Designing a minibinder against NusA

The target is transcription elongation factor NusA from Actinomycetota, possibly a single domain of it.

Target sequence: MTSFRDPAYRDSIGSDRAFFSALFARRIPEVANGAIRVVDAVRDPGLYAKVAVAATVGGINAASTCIGQRGVRVHEVEALIPGERISVVNYDSDPAQYVVNALAVEIESADVVSTASRDIRVIVSVHNFATAIGRDARNVRLASDLTGWRIAICTARCTARRHIHPRFDSAAGVSVWETSTLSGRAARSSL

Starting binder sequence: SDEEAVKMYTEIFDLIDKFLGVNGEKIGVKELRKEHKNIAEKYKVKGWEKEFDKSLKQARKLQQ

Nothing here is measured in a laboratory: the structures and the effect of each mutation are all computed predictions.

1. The starting design is the first template, and the mutation is F13->W. In helix 1 of the binder, F13 rests against target F19, A22, L23 and R26. Predicted affinity falls steeply, and the template is unchanged. The mutant cannot be placed on the target with any confidence, so there are no new contacts to read. Tryptophan is bulkier than phenylalanine and carries a polar NH, and we can infer that this largely nonpolar patch of target helix has trouble accepting such a ring.

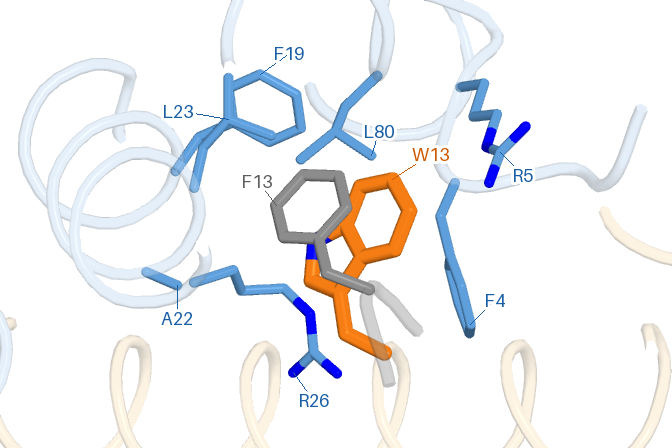
F13->W near target F19, A22, L23 and R26, with the old side chain in gray, the new one in orange and the target's residues in blue. Each close-up shows one of several predicted models, with close polar atoms joined by dashes; a bond that most other predictions lack is treated as absent in the text.

2. The mutation A5->S lies early in helix 1, where the alanine only grazes target I13, G14 and A18. Predicted affinity rises, and S5 enters the template. The new hydroxyl forms a hydrogen bond to the backbone of target I13. Loops often leave backbone groups free for pairing, and serine probably helps by reaching one while adding very little bulk.

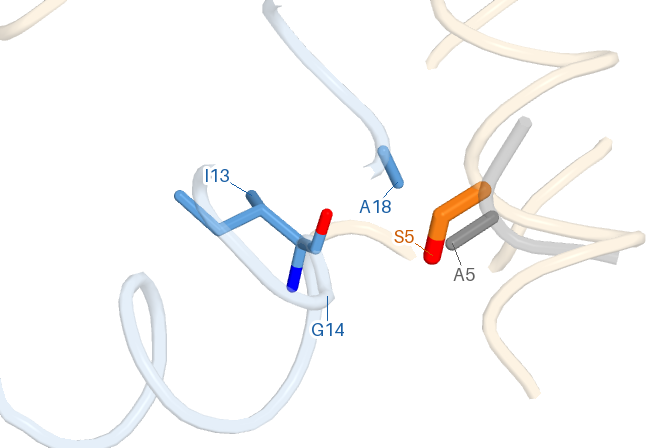
A5->S beside target I13, G14 and A18.

3. F13->Y changes the binder ring that lies on target F19, A22, L23 and R26. The result is a large fall in predicted affinity, and the template keeps F13. No reliable binding arrangement emerges. Tyrosine adds only a hydroxyl, but that group needs both room and a hydrogen-bond partner, and the site may offer neither. An aromatic ring alone does not seem to be enough.

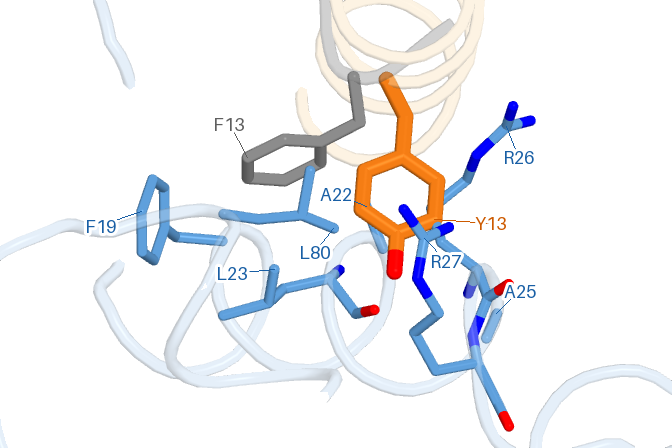
F13->Y, laid onto the earlier design's pose, with target F19, A22, L23, R26 and their neighbors.

4. This mutant is N38->K/G47->N. Binder N38, in helix 2, has no lasting contact with the target, while G47, in the loop after that helix, brushes target Y9. Predicted affinity rises sharply, and both mutations are carried forward. K38 still makes no regular contact, and N47 only brushes target D11. The binder does settle differently, however: its S5 gains a hydrogen bond to target R10, its V6 meets target S21, and its Y9 meets target G14, while its V45 leaves target Y9. The benefit appears to come through this repositioning, though this mutant alone cannot tell us which mutation is responsible.

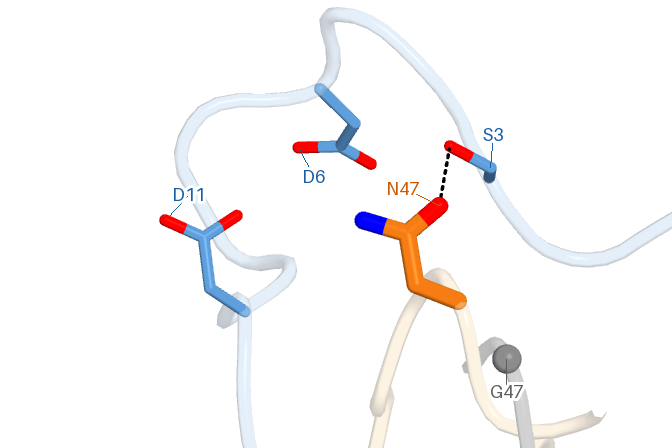
G47->N with target S3, D6 and D11.

5. N47->G restores glycine at the loop position that brushes target D11, leaving K38 in place. Predicted affinity falls a long way, so N47 stays. The glycine skims target Y9, and the binder moves. Its E51 now touches target Y9, but three contacts disappear: binder S5 with target R10, binder V6 with target S21, and binder K44 with target A8. This single change shows that N47 matters to the prediction, while leaving any contribution from K38 unsettled. Asparagine is less flexible than glycine and may hold the loop in a useful shape.

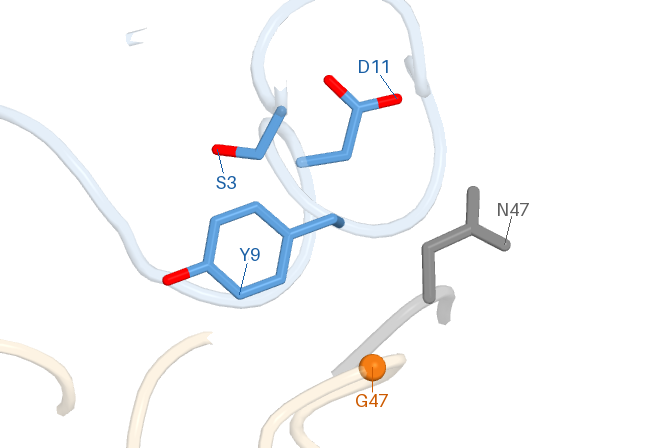
N47->G with target S3, Y9 and D11.

6. I16->V shortens a helix 1 side chain that has no persistent target contact in the template. Predicted affinity falls, and the mutation is dropped. V16 lightly touches target L80 in a shifted complex. Binder Y9 gains a hydrogen bond to the target I13 backbone, binder D17 a salt bridge to target R27, and binder V45 a contact with target Y9. Against this, binder S5 loses both hydrogen bonds and V6 leaves target S21. The smaller side chain may alter packing within the binder, and the new contacts apparently do not make up for those lost.

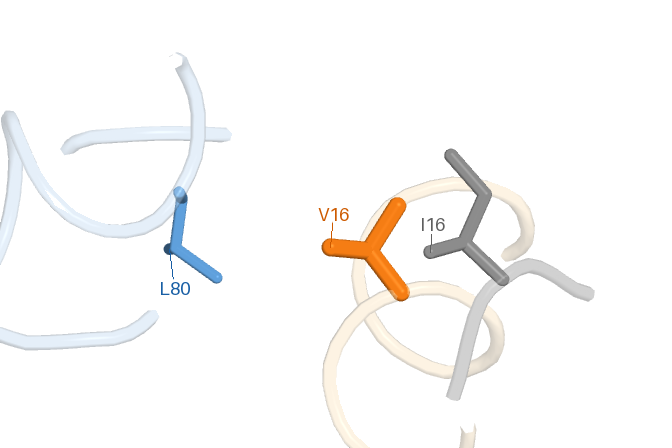
I16->V near target L80.

7. In Y43->V, the residue replaced sits at the end of helix 2 and makes only glancing contact with target R10. There is a steep fall in predicted affinity, and Y43 is retained. Valine keeps no regular hold on the target, and the binder repositions. Binder I16, L20 and H36 pick up target F4, M1 and Y9, respectively, but binder S5 loses its bond to target R10 and binder K44 comes away from target A8 and Y9. The large tyrosine may support the adjoining loop, a role that a small, beta-branched residue would fill poorly.

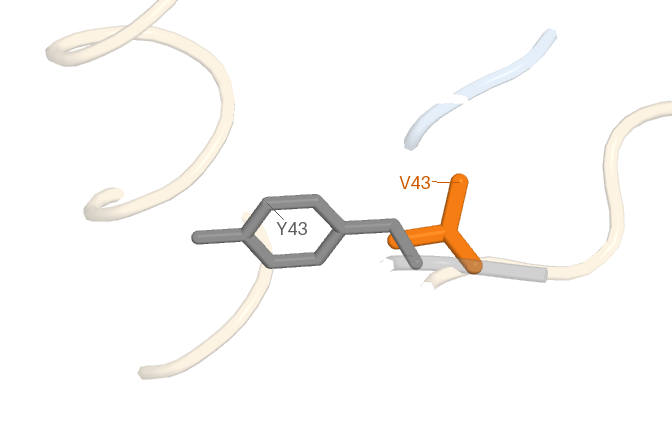
Y43->V, with the old binder laid onto the new pose and no target residue close enough to be drawn.

8. D2->K reverses a charge at the start of helix 1, where the aspartate forms a hydrogen bond to target S15 and a salt bridge with target R17. Predicted affinity falls heavily, and the template keeps D2. The lysine puts a positive charge close to that arginine. As the binder shifts, its S5 lets go of target R10, its Y9 of target I13, and its K44 of target A8. Replacing attraction with repulsion is the likely cause, with effects that spread well beyond the mutated site.

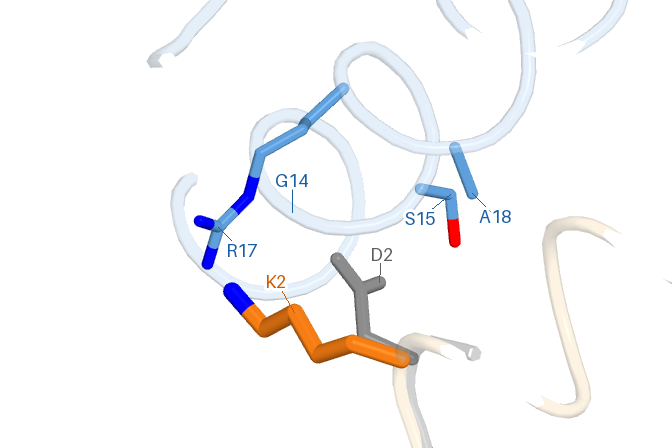
D2->K with target G14, S15, R17 and A18.

9. Next is E41->H, at a helix 2 position with no sustained target contact. The mutant falls below the template in predicted affinity and is set aside. H41 makes a hydrogen bond to target Y9, while the one between binder S5 and target R10 is lost. The exchange may simply be a poor one, although the contacts do not show why. Adding a hydrogen bond is no guarantee of a better design.

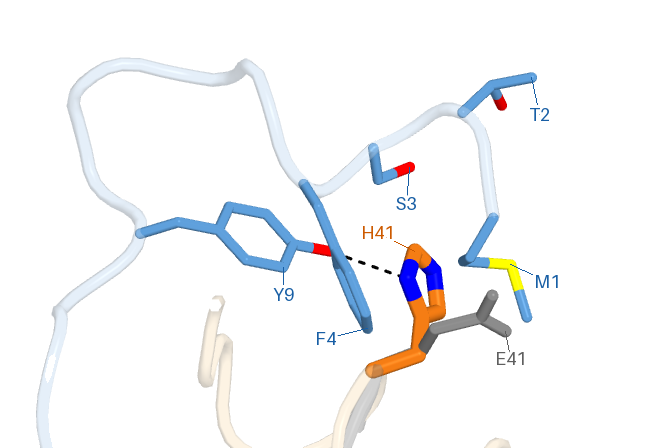
E41->H with target Y9 and the N-terminal residues M1 to F4.

10. D14->S/E51->K removes two acidic side chains from the binder. D14, in helix 1, forms a salt bridge with target R26, and E51, in helix 3, lies against target I13. Predicted affinity falls by a wide margin, and neither mutation is kept. S14 and K51 hardly reach those same partners. The binder also moves, losing the bond from its S5 to target R10 and the contacts of its K44 with target A8 and Y9. A broken salt bridge and a more positive binder plausibly suit this arginine-rich surface badly, but we cannot divide the cost between the two mutations.

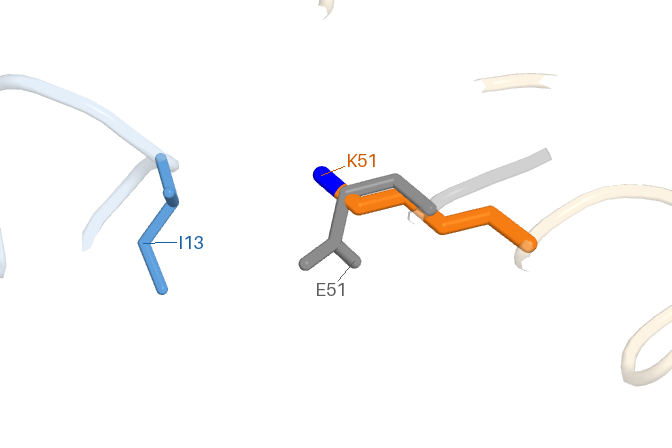
E51->K beside target I13.

11. S5->E/K46->D alters two residues that engage the same target loop. Binder S5 hydrogen-bonds to target R10 and to the backbone of target I13. Binder K46, itself in a loop, lies against target Y9, R10 and D11, with a backbone-to-backbone hydrogen bond to R10 and a salt bridge to D11. A large fall in predicted affinity follows, and the template stands. E5 touches target G14 and bonds to both the side chain and backbone of target S15, whereas D46 just grazes target S12. In the shifted complex, binder K44 loses target A8 and Y9, along with its backbone bond to target R10. Aspartate could be repelled by target D11, and glutamate may be too long to take over the role of serine. Either or both could undo the pairing of the loops.

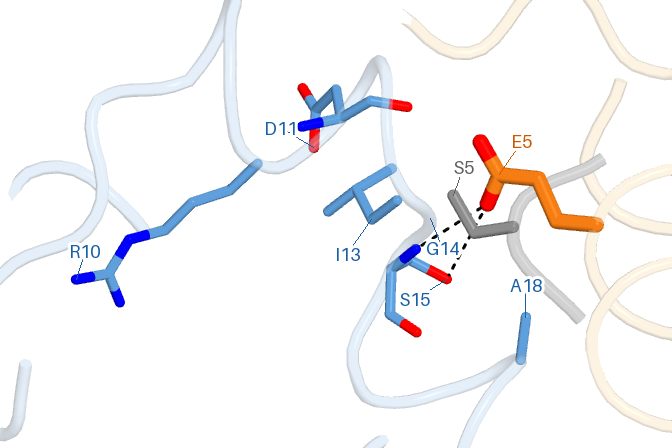
S5->E with target R10, I13, G14, S15 and their neighbors.

12. L32->F substitutes an aromatic ring at a helix 2 position that makes no consistent contact with the target. Predicted affinity rises, and F32 joins the template. The phenylalanine makes no consistent target contact either, so the interface does not explain the gain. Better packing among the binder's own helices is one possibility.

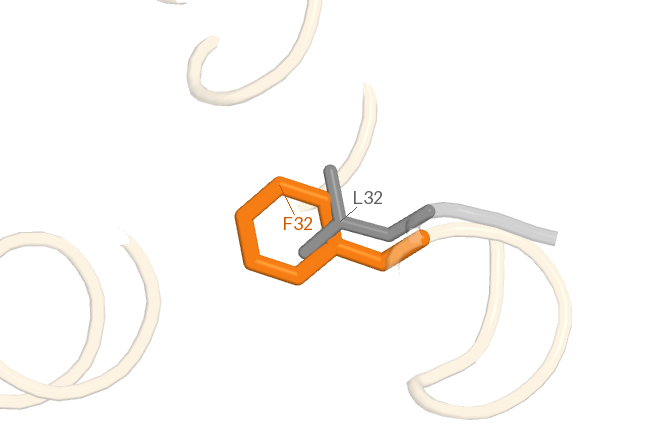
L32->F, with no target residue close enough to be drawn.

13. F13->H puts a smaller ring at the helix 1 position that covers target F19, A22, L23 and R26. Predicted affinity falls sharply, and F13 remains. The position of this mutant on the target is too uncertain to interpret. Since histidine is smaller than phenylalanine, excess bulk cannot explain every loss here. Histidine, tyrosine and tryptophan all bring polar atoms, which suggests that the patch prefers a wholly nonpolar ring.

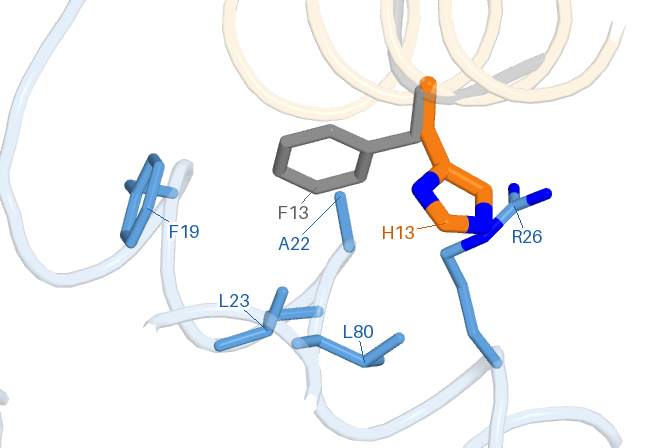
F13->H, laid onto the earlier design's pose, with target F19, A22, L23, R26 and L80.

14. F13->Y is now made in a template that has acquired K38, N47 and F32, with F13 still seated on target F19, A22, L23 and R26. Once again predicted affinity falls far, and the mutation is discarded. No dependable complex is obtained. The gains elsewhere do not compensate for the hydroxyl, which supports the inference that the difficulty is local to this site.

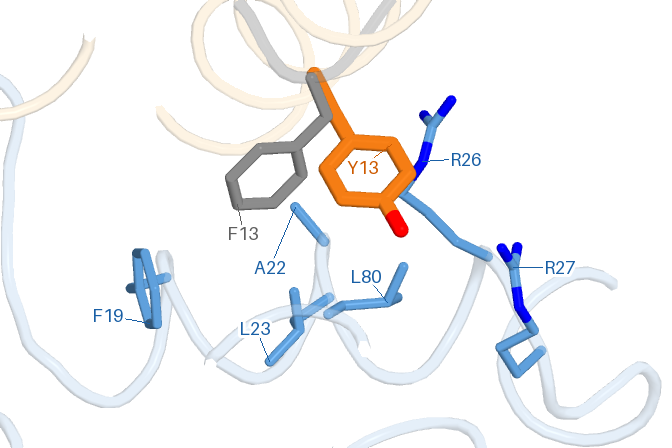
F13->Y, laid onto the earlier design's pose, with target F19, A22, L23, R26, R27 and L80.

15. Y9->T/K44->W changes both helix 1 and the binder loop. Binder Y9 sits against target I13, A18 and F19. Binder K44 leans on target Y9 and shares a backbone hydrogen bond with target R10. The fall in predicted affinity is large, and both original residues stay. The mutant has no trustworthy placement on the target. Threonine would cover much less of the nonpolar surface than tyrosine, and tryptophan might crowd the loops, but their effects cannot be separated.

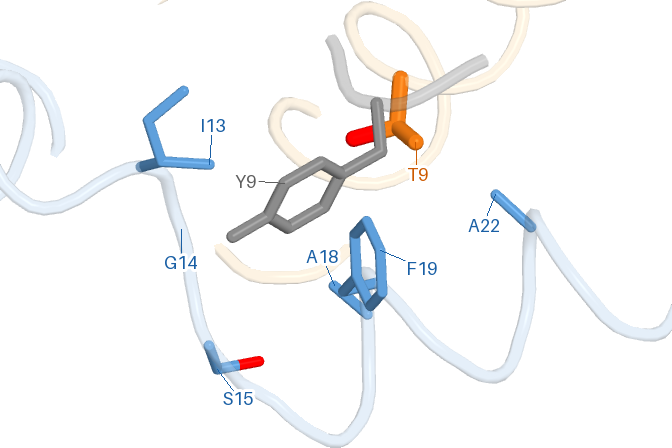
Y9->T with target I13, A18, F19 and their neighbors.

16. In V6->K/K44->R, the helix 1 valine starts out against target A18, S21 and A22, and the loop lysine has its contact with target Y9 and its backbone bond to target R10. Predicted affinity falls, so the template is unchanged. R44 preserves both interactions and adds target A8. K6 still touches target S21 and A22 but loses A18. A long, charged side chain may fit this small patch less well than valine does, particularly with target R17 nearby, although neither mutation is tested alone.

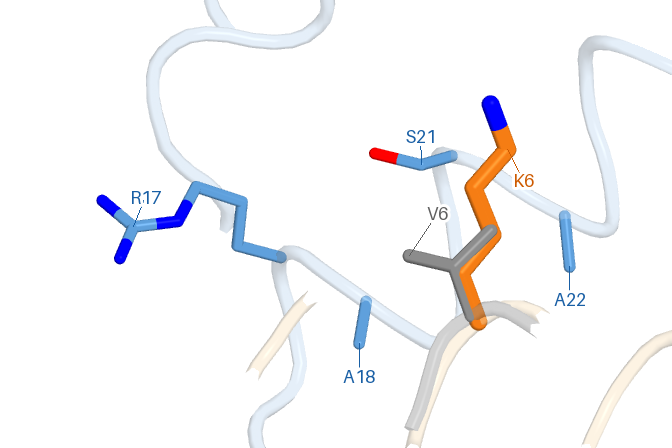
V6->K with target R17, A18, S21 and A22.

The best design overall is mutant 12, which carries A5->S/L32->F/N38->K/G47->N. Its predicted affinity is far above that of the starting design, and its interface is modelled with confidence.

Final binder sequence: SDEESVKMYTEIFDLIDKFLGVNGEKIGVKEFRKEHKKIAEKYKVKNWEKEFDKSLKQARKLQQ

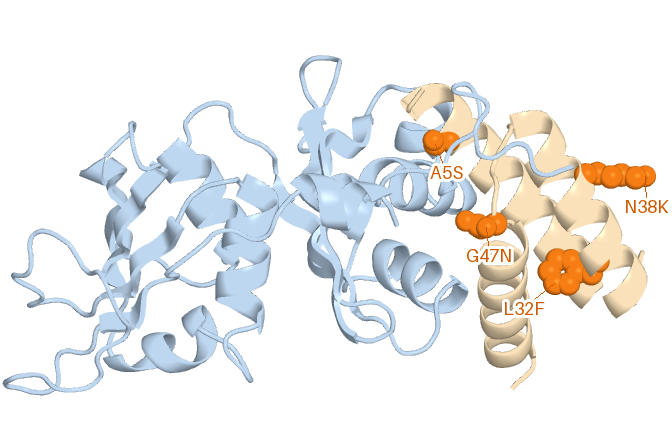
The whole final complex, with the target in pale blue, the binder in pale orange and the side chains that differ from the start as orange spheres.

What does this target want from a binder? The predictions favor a helix that presents nonpolar surface to target I13, A18, F19, A22 and L23. Phenylalanine at binder position 13 is the clearest preference, with tryptophan, tyrosine and histidine all to be avoided. Binder V6, M8, Y9 and I12 complete this face, although the evidence for V6 and Y9 comes from double mutants, and M8 and I12 are untested.

Around that face, the predictions favor complementary polar groups: an acid at binder position 2 for target R17, and a small hydroxyl side chain at position 5 for target R10 and the I13 backbone. Binder D14 and D17 pair with target R26, and binder K46 pairs with target D11. Reversing the charge at position 2 is costly, as are the double mutants that remove the salt bridges at 14 and 46. In helix 3, binder E51 touches target I13, while Q58 and L62 reach target L80 to P82 and are never varied.

Finally, the predictions favor keeping binder residues 44 to 46 against target residues 9 to 12, held in part by backbone hydrogen bonds. Residues with little or no direct contact also matter: asparagine at binder position 47 does better than glycine, tyrosine at 43 and isoleucine at 16 better than valine, glutamate at 41 better than histidine, and phenylalanine at 32 better than leucine. A mutation that gains a contact at the expense of this arrangement is generally predicted to weaken binding.